# Shaping a minibinder to the surface of VanB

The binder covered a surface of VanB, the vanillate O-demethylase oxidoreductase of Lysobacter lacus, that ran from an N-terminal strand, across a long helix, to a pair of loops. It was a 64-residue minibinder, with a tail followed by two helices. Nothing was tested at the bench: all structures and effects on binding came from a model.

Target sequence: MQATTDAIERSIVINAPRERVWRALTDTTEFGTWFGAKLQGQSFTAGQRVRGPITSCGHEHIDFDVVVERIEPQTVLAYRWHPYPVDPSVDYSAETPTLVTFTLSEAPDGATRVTVVESGFEQVPPARRLEAFRMNDRGWAAQLDCLARHVEHA

Starting binder: RRRVVVEERRSDPERLEDFLYWFFPYFKYYVEYLLRRGEITVEEAFSMFLEFLEEARRYLEASR

This is the structural model for those sequences.
Amino acid sequence: MQATTDAIERSIVINAPRERVWRALTDTTEFGTWFGAKLQGQSFTAGQRVRGPITSCGHEHIDFDVVVERIEPQTVLAYRWHPYPVDPSVDYSAETPTLVTFTLSEAPDGATRVTVVESGFEQVPPARRLEAFRMNDRGWAAQLDCLARHVEHA
Amino acid sequence: RRRVVVEERRSDPERLEDFLYWFFPYFKYYVEYLLRRGEITVEEAFSMFLEFLEEARRYLEASR
């Protein structure tokens, strides 16, 4: 029952201290800068909804829209959302959300490893499950690169 | 236990591929949606494609 599409797992090593990487993940203005959403003035706090319009072209009809599940300082940020809400004619809010979990760990030479796991795809409707998994899997690879560039940009 | 994929920094061609892979489907669905509803003309759809191409350029430049 634990299919290969049950969870996405991607990681990147960022040449910065854990505290700096944590700020990029949890300051909603910074998060919105690298991720591409207008989130300023909000807070990633357990149980809170954080949402704002996606700023990338072609996404004007959708929001970044999450409910924070867990936050452990400098270690874990986890939230729930609906993956790949690509079709503007579809209301995804009735689906069971997936869980996105960012985890920080140490890497050599004072660097920080960021691992993102997205889980719960088995509860996405079968008709779109595989596509949502594949799109978000590629998307997290790209977004981790964006996060790293954001943090490391002088 | 699954192996964790550790991403390397992505080259400009790879970043362009990422932009197209990640963003184009949303753009495509949105343009199709607007056309089906009669909310845009074909000429307006072409203008949106031009904006999408400019966004791809900005994506590459902003990440540098």

Substitutions always refer to the binder. Each mutant was made from, and compared with, the best design so far, called the reference.

## The first helix and the tail

The predicted outcome of E7F with Y26T for target engagement was a large loss. No reliable pose emerged. Binder E7 had formed a salt bridge with target R10, while binder Y26 had nestled among target H59, I62 and Y84–V86, a space threonine probably could not fill.

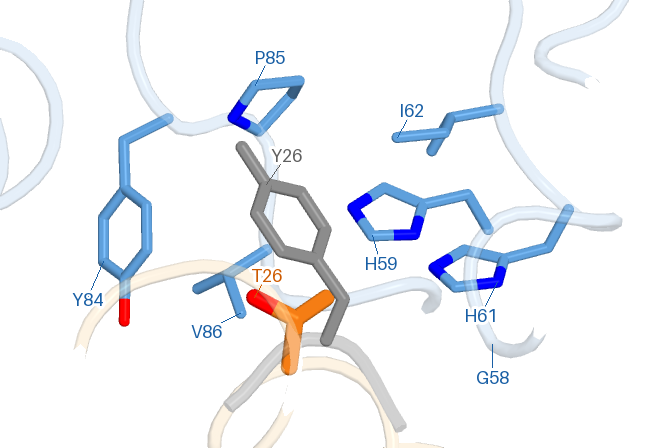
Y26T overlaid on the earlier pose near target I62 and Y84–V86, with the old side chain gray, the new orange and target residues blue. Each close-up shows one of several predicted models, with close polar atoms joined by dashes; the text goes by what most predictions agree on, which may be fewer bonds.

D18Q with Y30T likely disfavored complex formation. Neutral glutamine gave up the salt bridge to target R138, and threonine only grazed target H61, where the tyrosine had rested.

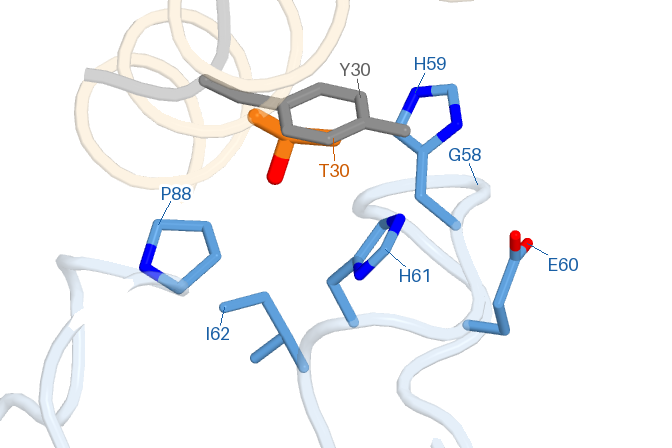
Y30T near target H59, H61, I62 and P88.

Applied to the reference, R15Q, W22M, P25V and Y30L were predicted to strongly disfavor binding. The mutant could not be placed with confidence. The original residues had touched target R149, M135, Y84 and H61, respectively, and no single cause stood out.

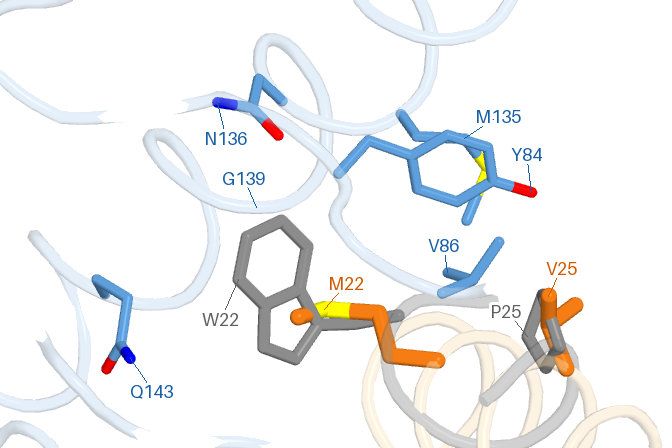
W22M and P25V near target Y84, M135 and G139.

For E7V, R10Q, R15D and D18Y, the computed outcome was a loss of engagement. Salt bridges to target R10 and R138 vanished, and binder positions 10 and 15 let go, suggesting that polar pairing mattered here.

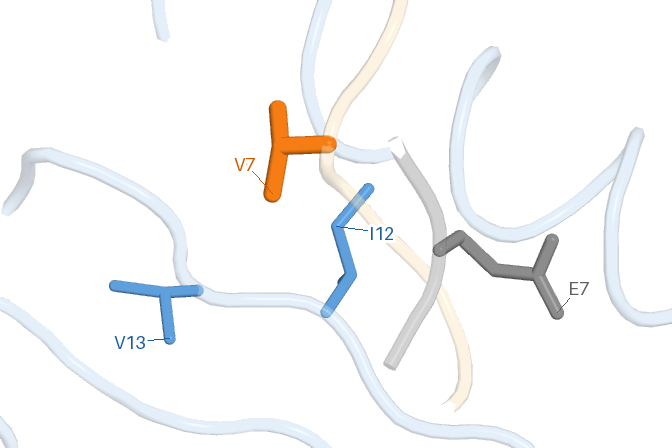
E7V near target I12 and V13, with the old binder overlaid on the new pose.

R15W, W22N, Y26M and F27N likely disfavored complex formation. The binder adopted a different pose, with its M26 against target W34–G36 and S56, away from the tyrosine's site.

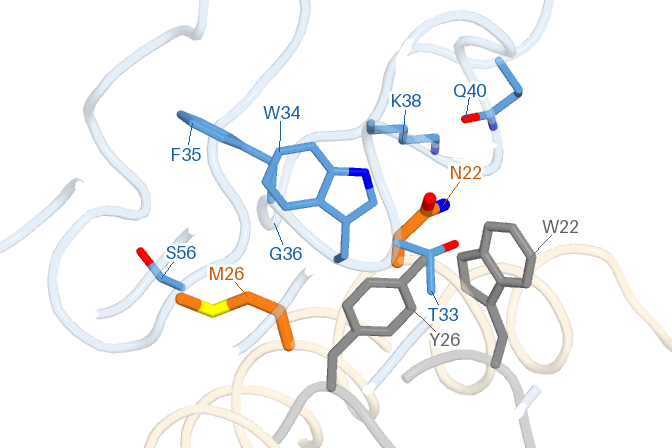
Y26M and W22N near target W34–G36 and K38, with the old binder overlaid on the new pose.

## Along the target helix and its neighboring loop

Applied to the reference, A62S with S63F was predicted to favor binding. Binder S62 hydrogen-bonded to target R149, and binder F63 lay across target D145, C146 and R149, plausibly burying surface that serine had left open. This mutant became the reference.

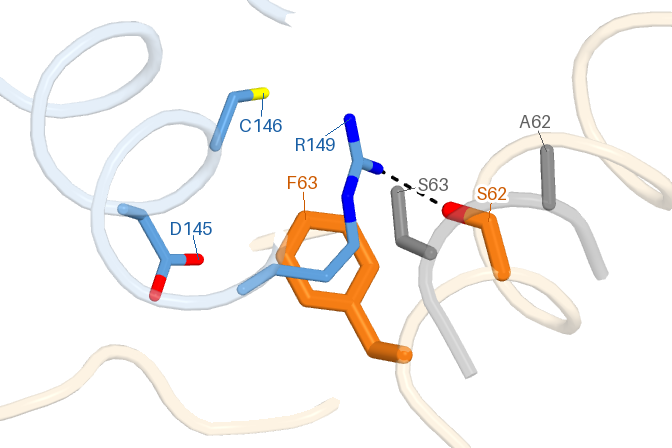
S63F and A62S beside target D145, C146 and R149.

The modelled outcome of R10L with E55V was a large loss, with no dependable pose. Binder R10 had lain against target A141 and D145, and binder E55 had hydrogen-bonded to the backbone of target C57. Hydrocarbon side chains may have suited these partly polar sites poorly.

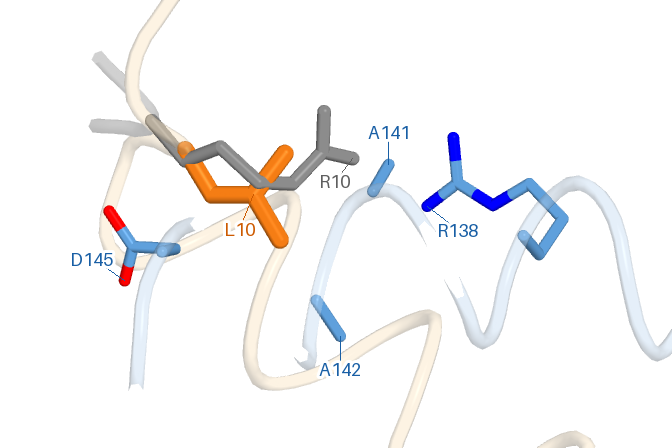
R10L near target R138, A141 and D145.

E7D, E17S, W22V and S47E likely favored complex formation. Binder D7 kept a salt bridge to target R113, and binder S17 replaced one to target R138 with a hydrogen bond. Valine stayed against target R138 and G139, perhaps fitting more easily than tryptophan, while binder E47 made no lasting contact. All were carried forward, with credit unresolved.

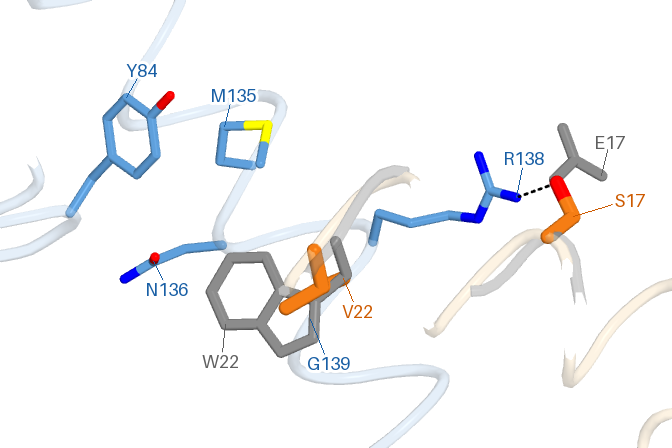
W22V and E17S near target M135, R138 and G139.

Applied to the new reference, R2E, V22W, S62A and F63S were predicted to disfavor binding. The glutamate only brushed target E9, and the rest restored starting residues. Tryptophan reached target N136 again, but binder positions 62 and 63 lost their hold on target R149.

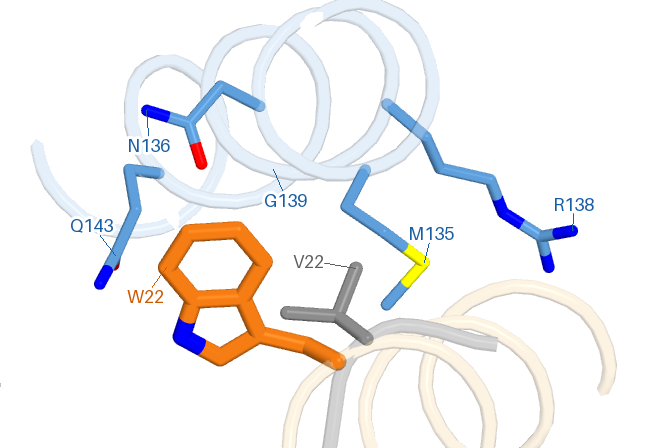
V22W near target N136, R138 and G139.

The computed outcome of F27V with E55S was improved engagement. Valine sat against target C57 and H59, and serine hydrogen-bonded to the backbone of target G58. Smaller side chains may have fitted this loop better, although the earlier E55V mutant suggested that position 55 also needed polarity. Both entered the reference.

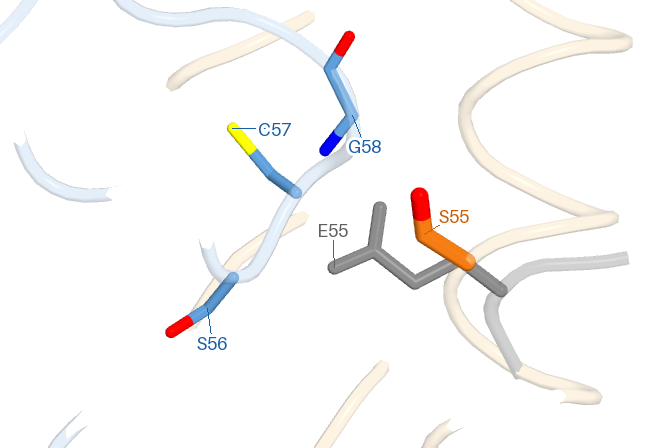
E55S beside target S56, C57 and G58.

## The tail and the helix face

R9N with R15M likely disfavored complex formation. Binder R9 had touched target I12 and A148, hydrogen-bonded to the target V13 backbone and paired with target E152; asparagine kept none of this. Methionine also forfeited a salt bridge to target D145.

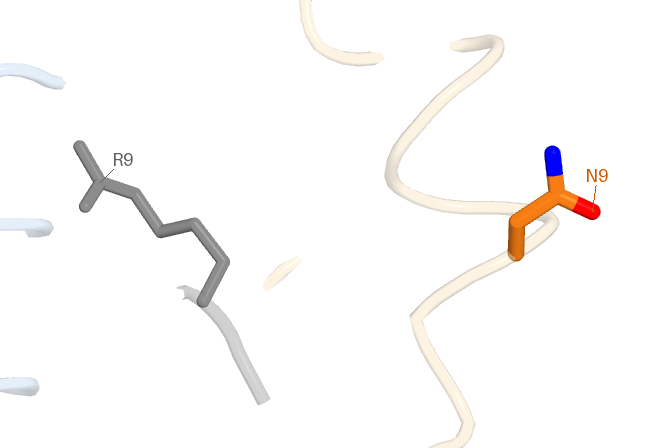
R9N, with the old binder overlaid on the new pose and no target residue close enough to draw.

Applied to the reference, V6L, F19N, Y33E and S62A were predicted to be binding-neutral and were not kept. Contacts thinned at target S11–V13, S56 and S89, apparently at little cost. Alanine's backbone hydrogen-bonded to target R149, hinting that serine was dispensable at binder position 62.

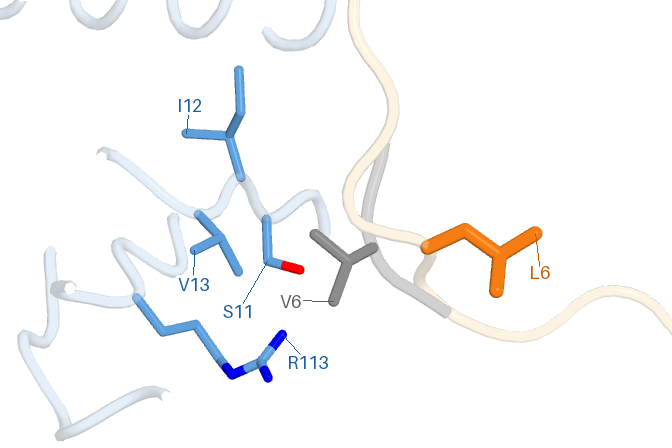
V6L near target S11, I12 and V13.

The predicted outcome of R1K with Y26N was a large loss, leaving no trustworthy pose. Binder R1 had made no stable contact, so the likelier cause was removing the ring from target I62 and Y84–V86.

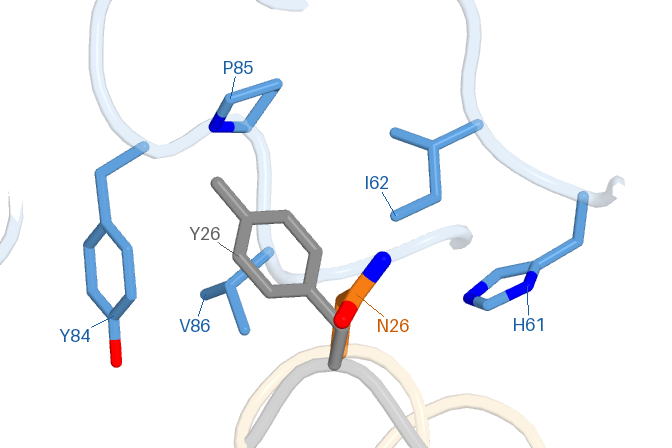
Y26N overlaid on the earlier pose near target H61, I62 and Y84–V86.

R9E with Y21M likely disfavored complex formation. Methionine preserved the tyrosine's contacts with target M135 and R138. Glutamate lost all of the arginine's, perhaps repelled by target E152, though neutral asparagine had disengaged too.

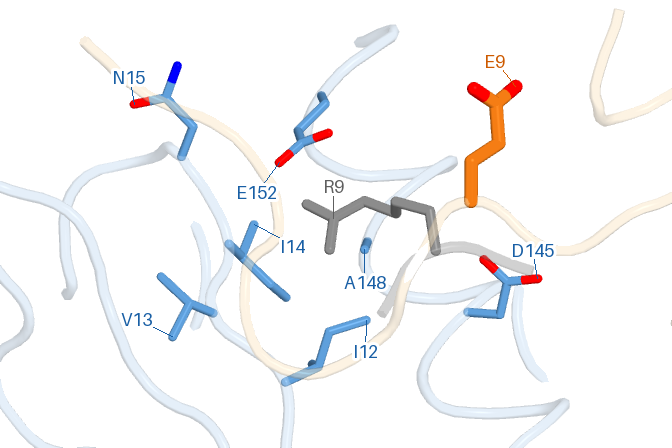
R9E near target V13, A148 and E152.

## The rim of the interface

Applied to the reference, Y29F with Y59G was predicted to disfavor binding. Phenylalanine still met target V86 and D87, whereas glycine abandoned target C146 and may have loosened the binder's second helix.

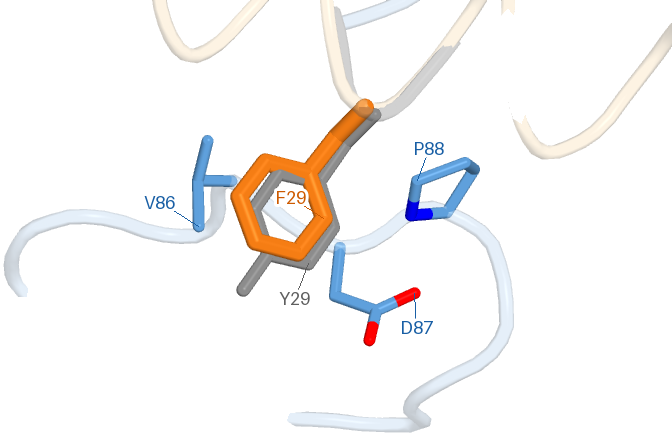
Y29F beside target V86, D87 and P88.

For Y33F with E51F, modelled engagement was essentially unchanged, and the reference stood. Binder F33 covered target P88 and S89 without needing a hydroxyl, while binder F51 retained target H59 and added G58 to no evident benefit.

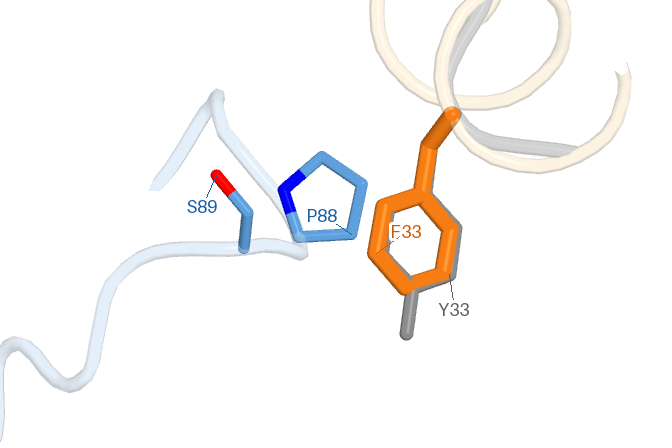
Y33F beside target P88 and S89.

F63M with R64Q likely left complex formation unaffected and was not adopted. Methionine still lay against target C146 and R149, suggesting that hydrophobic bulk mattered more than a ring. Glutamine lost a backbone hydrogen bond to target R149 and only skimmed target H153.

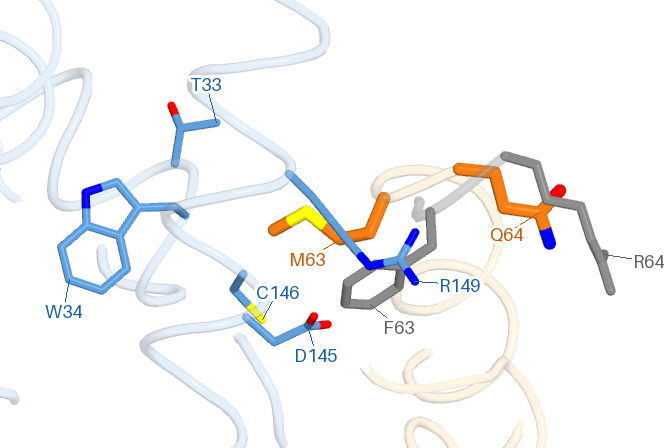
F63M and R64Q near target D145, C146 and R149.

Applied to the reference, R3L with E51D was predicted to be binding-neutral and was set aside. Leucine dropped a salt bridge to target E9, apparently an expendable one, and aspartate still reached target H59.

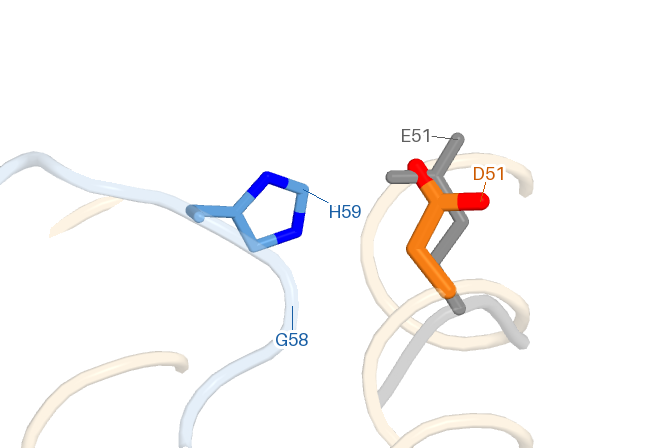
E51D beside target G58 and H59.

## The complete interface

The best design carried E7D, E17S, W22V, F27V, S47E, E55S, A62S and S63F. Its predicted binding was far better than that of the starting binder, and its interface was modelled with confidence.

Final binder: RRRVVVDERRSDPERLSDFLYVFFPYVKYYVEYLLRRGEITVEEAFEMFLEFLESARRYLESFR

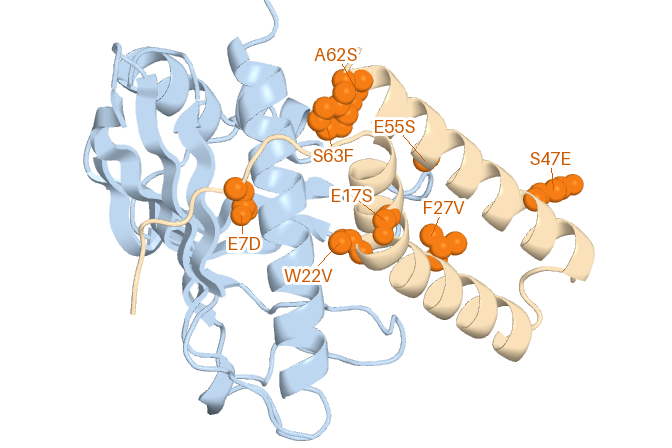
The final complex, with the target pale blue, the binder pale orange and side chains that differ from the start as orange spheres.

## What VanB wants from a binder

Every mutant combined substitutions, so individual preferences remained inferences. The predictions favored tyrosine at binder position 26, against target I62 and Y84–V86, with the binder's Y30 at target H61 and Y59 at target C146. Binder position 63 suited a large hydrophobe, phenylalanine or methionine, against target C146 and R149.

Around these, the predictions favored complementary charges: binder R9 with target E152, binder R10 and R15 near target D145, binder D18 with target R138, and an acid at binder position 7 near target R10 or R113. Compact side chains fared well at binder positions 22 and 27 (valine) and 55 (serine), while positions 3, 6, 19, 33, 51, 62 and 64 tolerated the changes tried.

The modelled results argued against replacing binder Y26, stripping those charges, shrinking positions 30, 59 or 63, or putting valine at position 55.